# Substitutions in an antibody Fv against a WXG100 protein

Target, a WXG100 family type VII secretion protein from Mesobacillus zeae: MESTETRELSRAFAEATMDAYEKQRKLLSDIQNYANDWSGKARDEFDALVNEVEVLFHHHITDLNDISNELLAAAGEIDRVREEIERQKEQERLRSLTYGASRDFYSV

Starting Fv: VH: EVQLLESGGGLVQPGGSLRLSCAASGFTFDVFGMNWVRQAPGKGLEWVSSISNDGDSTYYADSLKGRFTISRDNSKNTLYLQMNSLRAEDTAVYYCARWMGPHLDIWGQGTLVTVSS VL: QSVLTQPPSASGTPGQRVTISCTGTSSNIGGYGYLSWYQQLPGTAPKLLIYGINVRPSGVPNRFSGSKSGTSASLAISGLRSEDFADYYCGTEGSDGGTFVFGGGTRLEIK

A model of the two together, with the target as the first chain:
């Protein structure tokens, strides 16, 4: 609800995005070490499967980043709306002071 | 919205110095590593330098040999490139770009550095 | 100069399909690594076009696609349009994990 909490959640998703990339890098490095002992057609088929899974990982990681960006944009929108509400309240207060001053001025 | 804006480019004589800035907005700056990439007139993209999200790790292209220093101020959402001992071959548009994992997803519009007598 | 080799130019006519190659080594493209493609329209900054082999960021049309086989990667552009006139770069993380390398770039001409 509050823009601060929304920004904290956005940060959490950004951190999760970067952590997922780091974990994926480590996993791929480990898989590469096993695959280095393979060759031929079996290795080619394994590589194709790993690449297919890698693409799916990128799609999921992209979703995390999109959520982070959307939350940050929402926090900015919350701030913008709050500022507009405060501006409207200030205009209403100034209008009341002007009305009161005008009324007092003419009551003589 | 996510934006990067470079500044500090200009005309400088050989042997001179210049500091570039890159102002970031619309994202949580201190989560992401950052990069400088340059492009000489009519040439391709050349990676220059990178810095980790917390500033503890820095990397440089071998061709720079200690003439450039990358830094960041996370309290100001700003990336810097200090360029010393400038040479004619450093003439280029300098872009800042954000690391998104292993790729550069957000780029600034660039700032031109011209090194000429 | 570059670890990644691209043809300096490519061409096609509107409506056709064109491919741009990026050739590396077994330690980068041939391994389980990351490859990305960048588009640079004339007079503009580069932008990310494709990452993670064939993932498109929001706003990139589905006529752009990527693939990888062996030590070579390809960017494919189907339904070629005049606004696709640009320089295209492949890029990958360096072996150190903190560095980056670009291919030499390919200028795509639309005839």

The site is a helical surface. The heavy chain (HC) meets the stretch around Arg11, Ala14, Met18 and Tyr21, while the light chain (LC) covers Gln24 to Gln32 and much of Asp47 to Thr62. Binder residues are marked HC or LC and numbered sequentially along each chain; unmarked residues are the target's.

Every structure and binding outcome here is computed, and nothing has been measured. A script picks the substitutions, and the starting Fv is the first running best.

## Step 1: HC Phe32→Tyr

HC Phe32, in CDR-H1, rests against Ala14 and Met18. The substitution is expected to leave the strength of the complex unchanged, and is not kept. Tyrosine preserves both contacts and adds a hydrogen bond to Asn65, which may only repay the cost of taking its hydroxyl out of water.

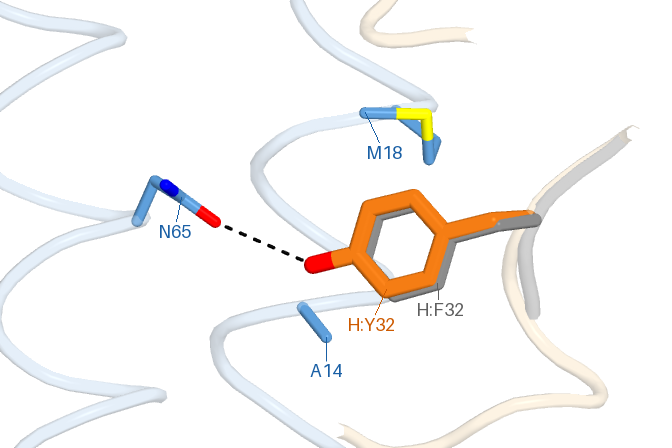
HC Phe32→Tyr with Ala14, Met18 and Asn65; close-ups show the old side chain in gray, the new one in orange and target residues in blue. The close-ups each come from a single predicted structure, whose polar contacts are dashed; the description keeps to bonds found in a majority of the models.

## Step 2: LC Val55→Leu

LC Val55, in CDR-L2, touches His59. The mutant should bind just as the running best does, so valine stays. Leucine leans on His58 instead, apparently trading one histidine contact for a similar one.

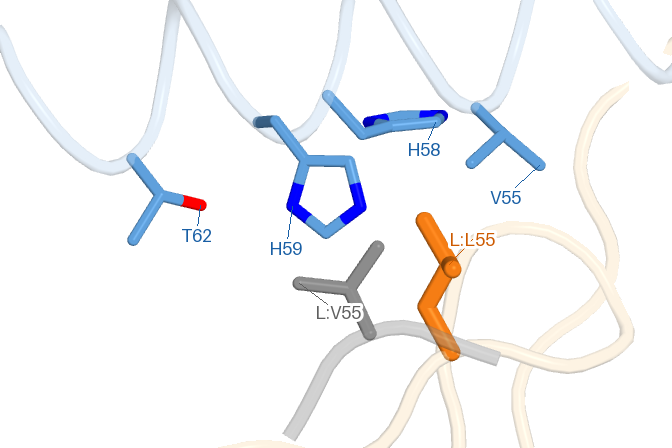
LC Val55→Leu with the target's Val55, His58, His59 and Thr62.

## Step 3: LC Tyr32→Phe

LC Tyr32, in CDR-L1, lies among Leu28, Ile31, Gln32, Asp47 and Val50, hydrogen-bonding to Asp47 and, through backbone, to Gln32. Under this substitution, predicted affinity holds steady, and tyrosine stays. Phenylalanine loses both bonds but touches the same residues, suggesting that the ring matters more than the hydroxyl.

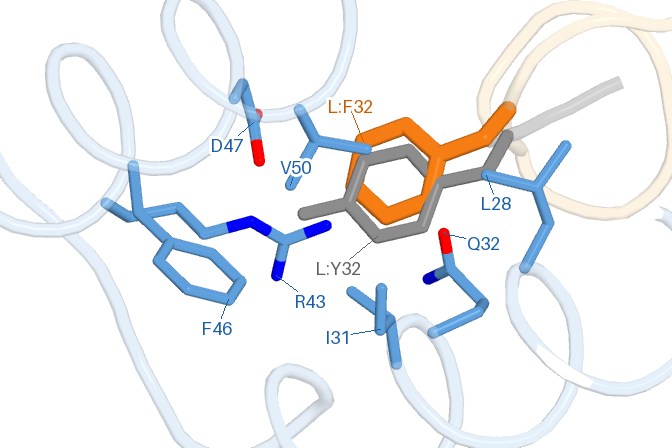
LC Tyr32→Phe with Leu28, Ile31, Gln32, Asp47 and Val50.

## Step 4: LC Gly31→Glu / LC Ile53→Phe

LC Gly31 grazes Gln32, and LC Ile53 sits against Asn51 and the target's Val55. After these substitutions, the binder is predicted to hold on more loosely than the running best, and both are dropped. The glutamate reaches Gln32, but the phenylalanine finds no stable partner. Lost CDR-L2 packing is a plausible cause, though the two effects cannot be separated.

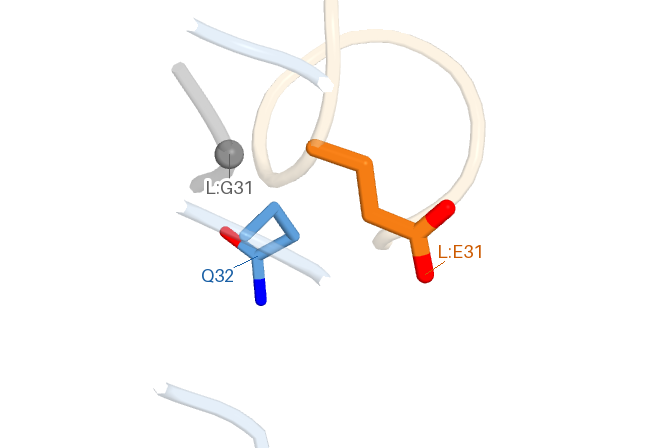
LC Gly31→Glu with Gln32.

## Step 5: HC Met100→Val / LC Tyr34→Ser

HC Met100 touches Tyr21 and Asn65; LC Tyr34 contacts His58 and hydrogen-bonds to Gln24. Against the running best, the variant ties on predicted affinity and is set aside. Valine retains only Tyr21, and serine merely brushes Glu54 and His58. HC Pro102 and LC Tyr51 gain contact with His58, which may offset the losses.

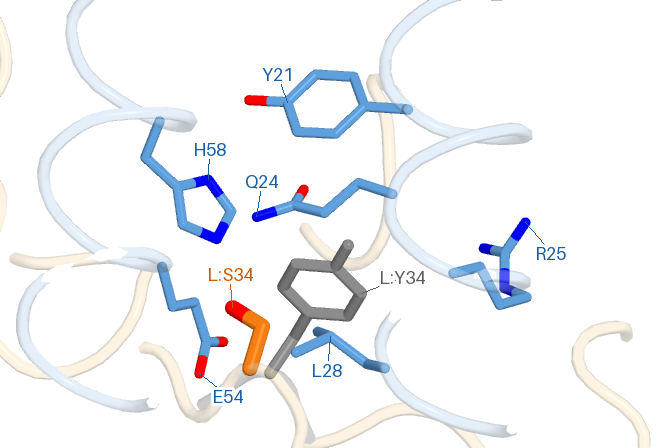
LC Tyr34→Ser with Tyr21, Gln24, Glu54 and His58.

## Step 6: HC Arg98→Trp

HC Arg98, at the base of CDR-H3, makes only glancing contact with Asn65. In the model, the substitution renders the binder stickier toward the target, and the variant becomes the running best. Tryptophan settles against Asn65, LC Tyr51 gains His58, and HC Met100 leaves Tyr21. A broad, rigid ring probably covers this uncharged spot better than a flexible, charged chain.

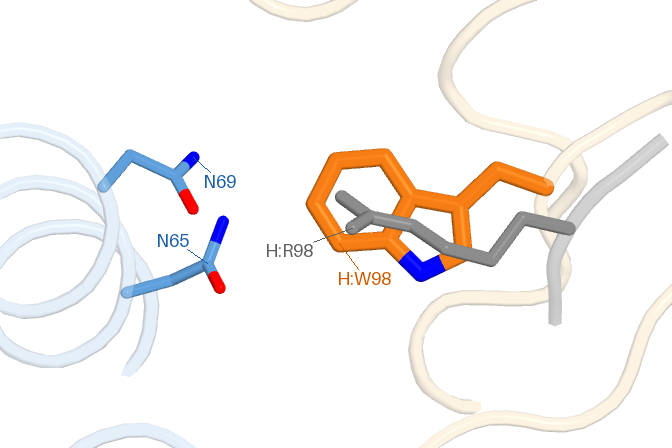
HC Arg98→Trp with Asn65 and Asn69.

## Step 7: HC Gly26→Asp

HC Gly26 lies at the fringe of Asn69 and Leu72. The substitution is expected to weaken the complex greatly and is discarded. The variant cannot be placed reliably on the target, so contacts offer no explanation. Glycine may permit a backbone turn that other residues would strain.

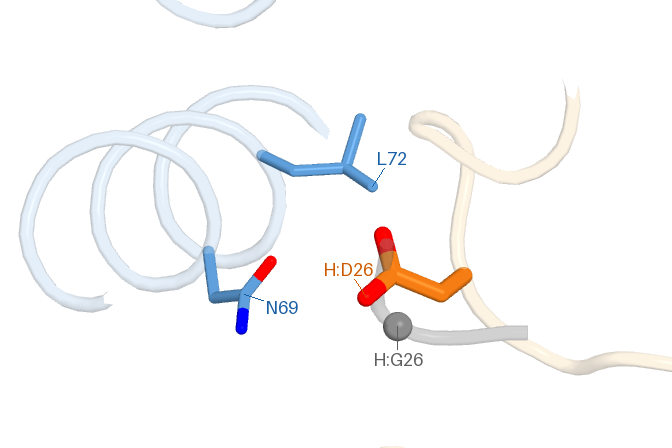
HC Gly26→Asp, laid onto the earlier design's pose, with Asn69 and Leu72.

## Step 8: HC Gly26→Leu / HC Phe32→Ile

HC Gly26 skims Asn69 and Leu72, while HC Phe32 covers Ala14 and Met18. The mutant should bind far less avidly than the running best, and neither substitution is kept. Again, no dependable binding arrangement emerges. Losing the glycine could suffice, as in step 7, so the isoleucine's own effect is unknown.

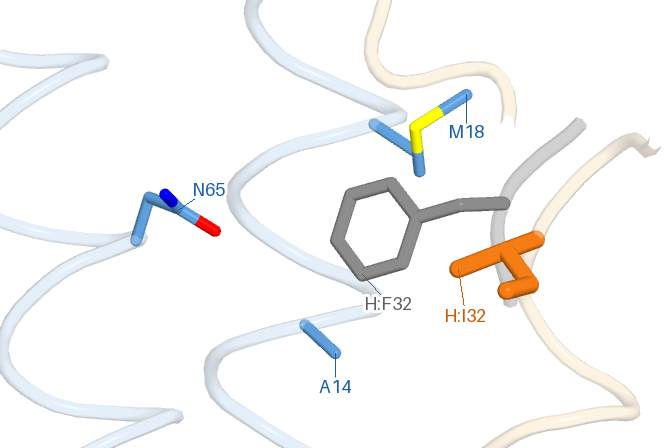
HC Phe32→Ile with Ala14, Met18 and Asn65.

## Step 9: HC Thr28→Glu

HC Thr28, in CDR-H1, touches Arg11. Under this substitution, computed affinity goes up, and the variant becomes the running best. Glutamate hydrogen-bonds to Ser10 and lies along Ser10, Arg11 and Ala14, while HC Met100 loses Asn65. No salt bridge to Arg11 appears, so wider coverage of the helix is a likelier reason than charge.

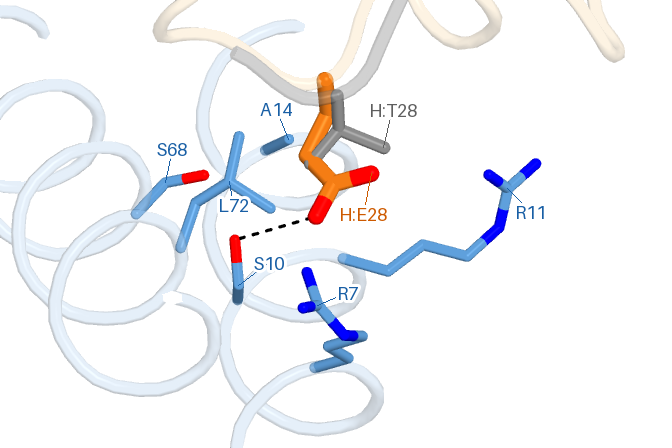
HC Thr28→Glu with Ser10, Arg11, Ala14 and Leu72.

## Step 10: HC Glu28→Ile / LC Ile53→Glu

HC Glu28 contacts Ser10, Arg11 and Ala14, with a hydrogen bond to Ser10. LC Ile53 now touches Asp47, Val50 and Asn51, with a backbone hydrogen bond to Glu54. After these substitutions, the binder is predicted to hold on more tightly, and both enter the running best.

HC Ile28 gives up the hydrogen bond but extends to Leu72, a suitable hydrophobic partner, and HC Val31 gains Met18. LC Glu53 touches Asn51 and Glu54 and keeps the backbone bond, yet puts negative charge near Asp47 and Glu54. Better packing may outweigh that repulsion, but neither substitution can be credited alone.

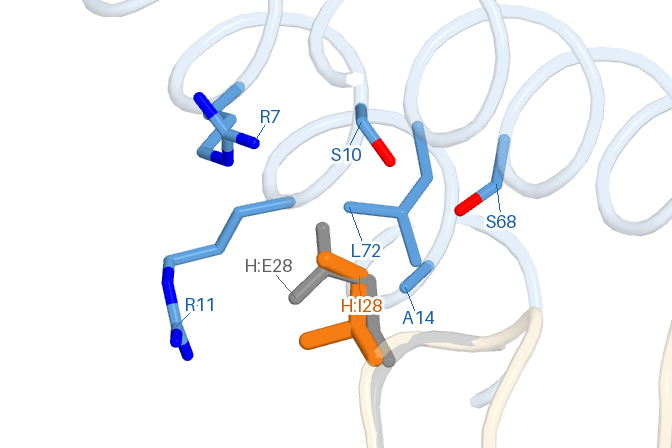
HC Glu28→Ile with Ser10, Arg11, Ala14 and Leu72.

## Step 11: LC Tyr32→Thr

LC Tyr32 retains its earlier contacts and now also reaches Ala35 and Phe46. Against the running best, the variant loses on predicted affinity and is dropped. Threonine touches only Ser29 and Gln32, and contacts fall away at HC His103 and LC Glu53. It is probably too short to fill the ring's hydrophobic seat.

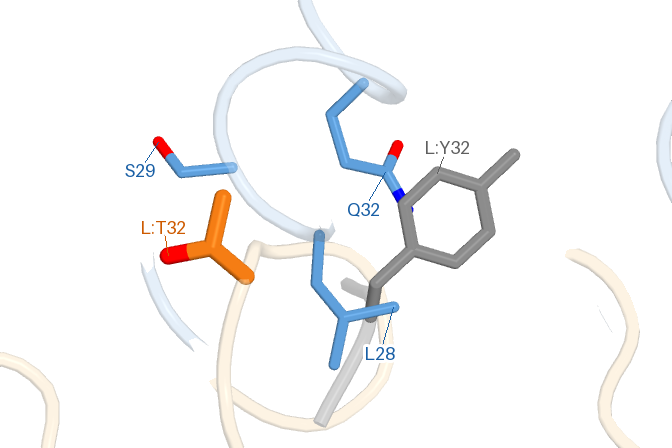
LC Tyr32→Thr with Leu28, Ser29 and Gln32, the old binder laid onto the new pose.

## Step 12: LC Tyr32→Gln / LC Pro57→His

LC Tyr32 spans the patch from Leu28 to Val50, while LC Pro57 just brushes His58. In the model, the pair renders the binder less sticky toward the target, and neither is kept. Neither new residue makes a lasting contact, and LC Tyr51 loses its hydrogen bond to His58. Removing the ring is a likely cause, though the histidine may contribute.

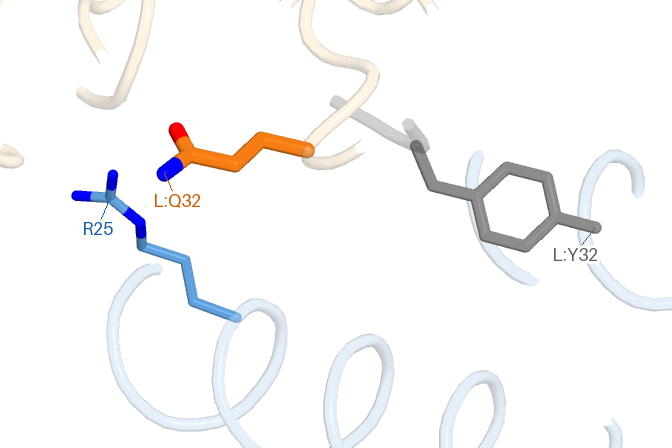
LC Tyr32→Gln with Arg25, the old binder laid onto the new pose.

## Step 13: HC Phe27→Ile

HC Phe27 has only marginal contact with Asn69 and Leu72. The substitution is expected to weaken the complex and is discarded. Isoleucine's contacts are just as marginal, but CDR-H3 loses its hold on Met18, Ile61 and Asn65 while HC Pro102 gains Tyr21. The phenylalanine may support the HC loops from within.

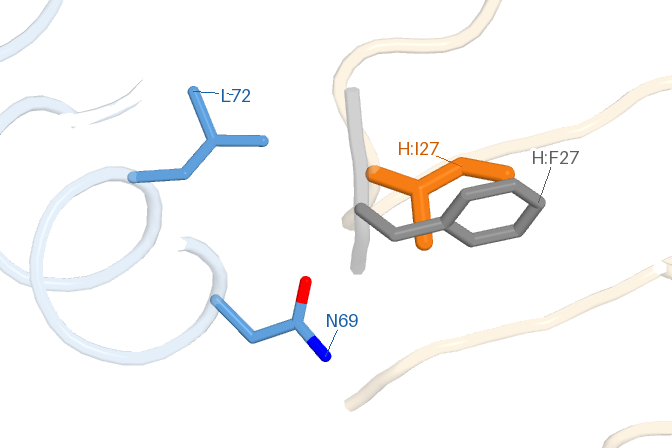
HC Phe27→Ile with Asn69 and Leu72.

## Step 14: HC Ile28→Tyr

HC Ile28 nestles against Ser10, Arg11, Ala14 and Leu72. The mutant should bind far less avidly than the running best, so isoleucine stays. Tyrosine hydrogen-bonds to the backbone of Arg7 but loses Ala14, and CDR-H3 contacts rearrange much as in step 13. The ring may be too bulky for a spot that accepts glutamate and isoleucine.

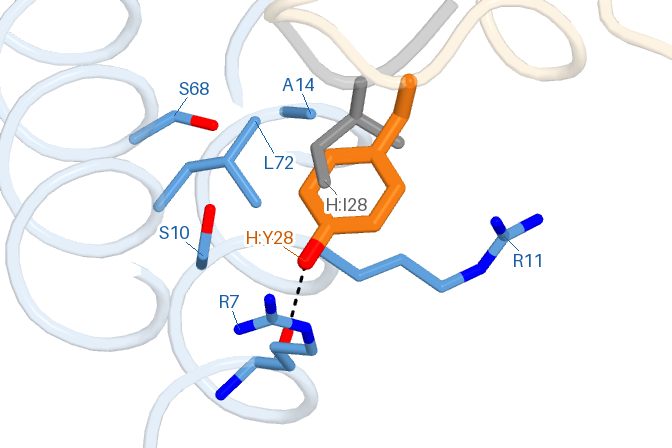
HC Ile28→Tyr with Arg7, Ser10, Arg11, Ala14 and Leu72.

## Step 15: LC Tyr32→Gln

LC Tyr32 sits among Leu28, Ile31, Phe46, Val50 and their neighbors. Under this substitution, modelled affinity goes down, and tyrosine stays. Glutamine only skims Ser29 and Asn33, and a flexible polar chain seems ill suited to the hydrophobic patch. It thus incurs a predicted loss even without the LC His57 of step 12.

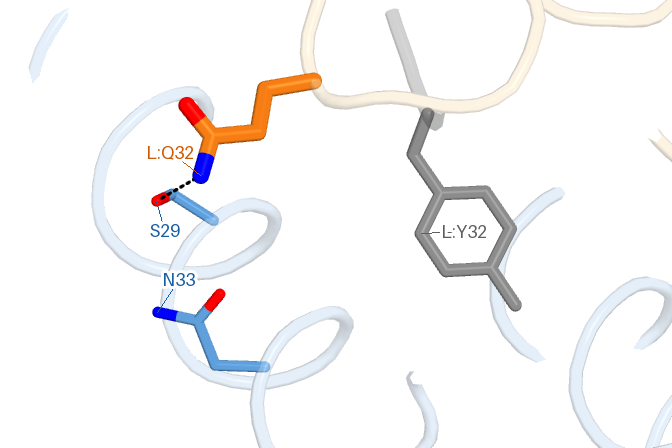
LC Tyr32→Gln with Ser29 and Asn33, the old binder laid onto the new pose.

## Step 16: LC Tyr32→Leu

LC Tyr32 bridges the Leu28 and Val50 sides of its patch. After this substitution, the binder is predicted to hold on more loosely, and the running best stands. Leucine reaches only Leu28. Since phenylalanine was tolerated in the starting design, the position seems to need a ring's size and flatness as well as hydrophobicity.

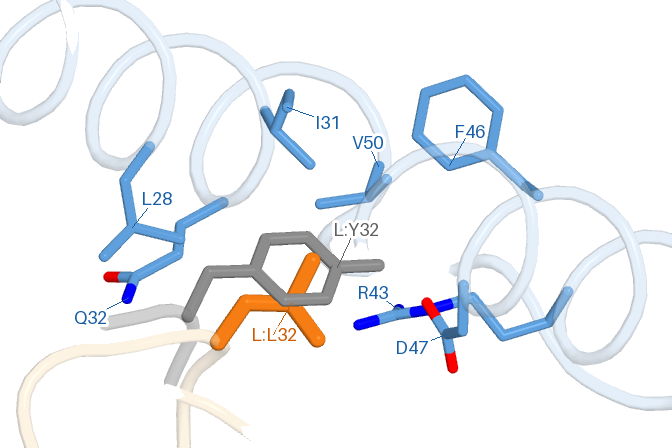
LC Tyr32→Leu with Leu28, Ile31, Phe46, Asp47 and Val50.

## Step 17: HC Phe27→His / HC Leu104→Phe

HC Phe27 grazes Asn69 and Leu72, and HC Leu104 rests on Asn65. Against the running best, the variant loses heavily on predicted affinity and is dropped. No trustworthy model of the complex results. Disturbed loop support would fit step 13, but crowding by HC Phe104 is also possible.

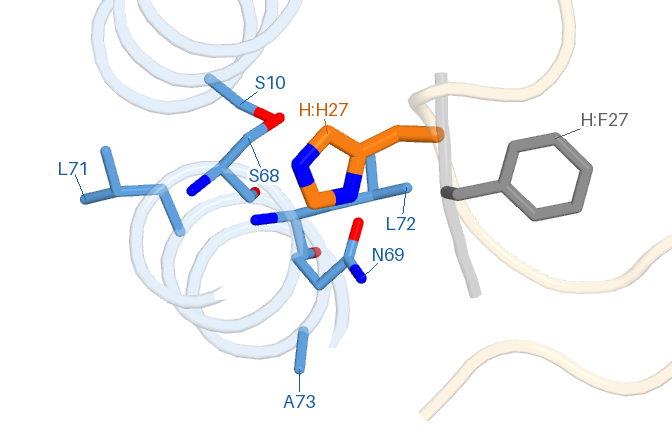
HC Phe27→His, laid onto the earlier design's pose, with Ser68, Asn69 and Leu72.

## Step 18: LC Gly52→Leu

LC Gly52 lightly touches Glu54. In the model, the substitution renders the binder less sticky toward the target, and glycine stays. Leucine contacts Glu54 and His58 and makes a backbone hydrogen bond to Asn51, but LC Glu53 loses its packing and backbone bond with Glu54. The added bulk probably displaces CDR-L2.

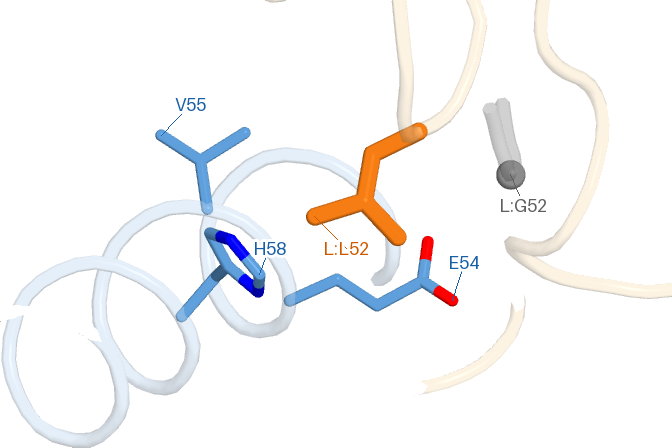
LC Gly52→Leu with the target's Glu54, Val55 and His58.

## The final design

The overall best comes from step 10. It carries HC Thr28→Ile / HC Arg98→Trp / LC Ile53→Glu and is predicted to bind far better than the start, with a confidently modelled interface.

Final Fv: VH: EVQLLESGGGLVQPGGSLRLSCAASGFIFDVFGMNWVRQAPGKGLEWVSSISNDGDSTYYADSLKGRFTISRDNSKNTLYLQMNSLRAEDTAVYYCAWWMGPHLDIWGQGTLVTVSS VL: QSVLTQPPSASGTPGQRVTISCTGTSSNIGGYGYLSWYQQLPGTAPKLLIYGENVRPSGVPNRFSGSKSGTSASLAISGLRSEDFADYYCGTEGSDGGTFVFGGGTRLEIK

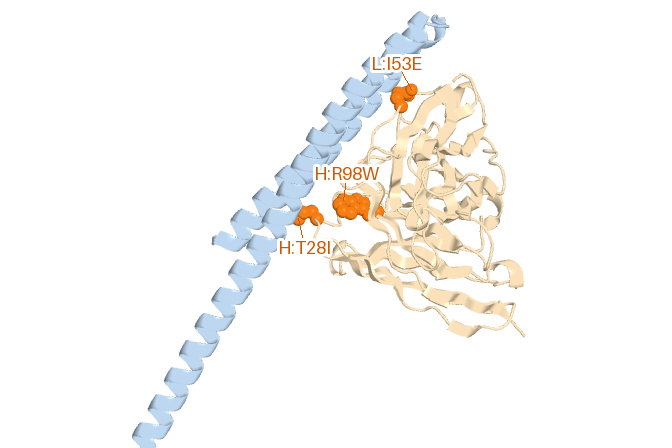
The whole final complex, target in pale blue and binder in pale orange, with side chains that differ from the start as orange spheres.

## What this target wants from a binder

The predictions favor an aromatic ring at LC position 32, filling the patch formed by Leu28, Ile31, Phe46 and Val50; threonine, glutamine and leucine fall short. They favor tryptophan at HC position 98 against Asn65, and a medium-sized side chain at HC position 28 that reaches Ser10 and Ala14. Phenylalanine or tyrosine at HC position 32 covers Ala14 and Met18.

In the final model, salt bridges join HC Asp30 to Arg11 and LC Glu93 to Arg25, while HC His103 and LC Tyr51 hydrogen-bond to Gln24 and His58, though none of these binder positions was varied. LC Glu53 is accommodated beside acidic residues, with no evidence that its charge helps.

The predictions argue against tyrosine at HC position 28 and against replacing HC Gly26, HC Phe27 or LC Gly52, which hardly touch the target but probably shape or position the loops. Broad, well-fitted packing appears to count for more here than an extra hydrogen bond.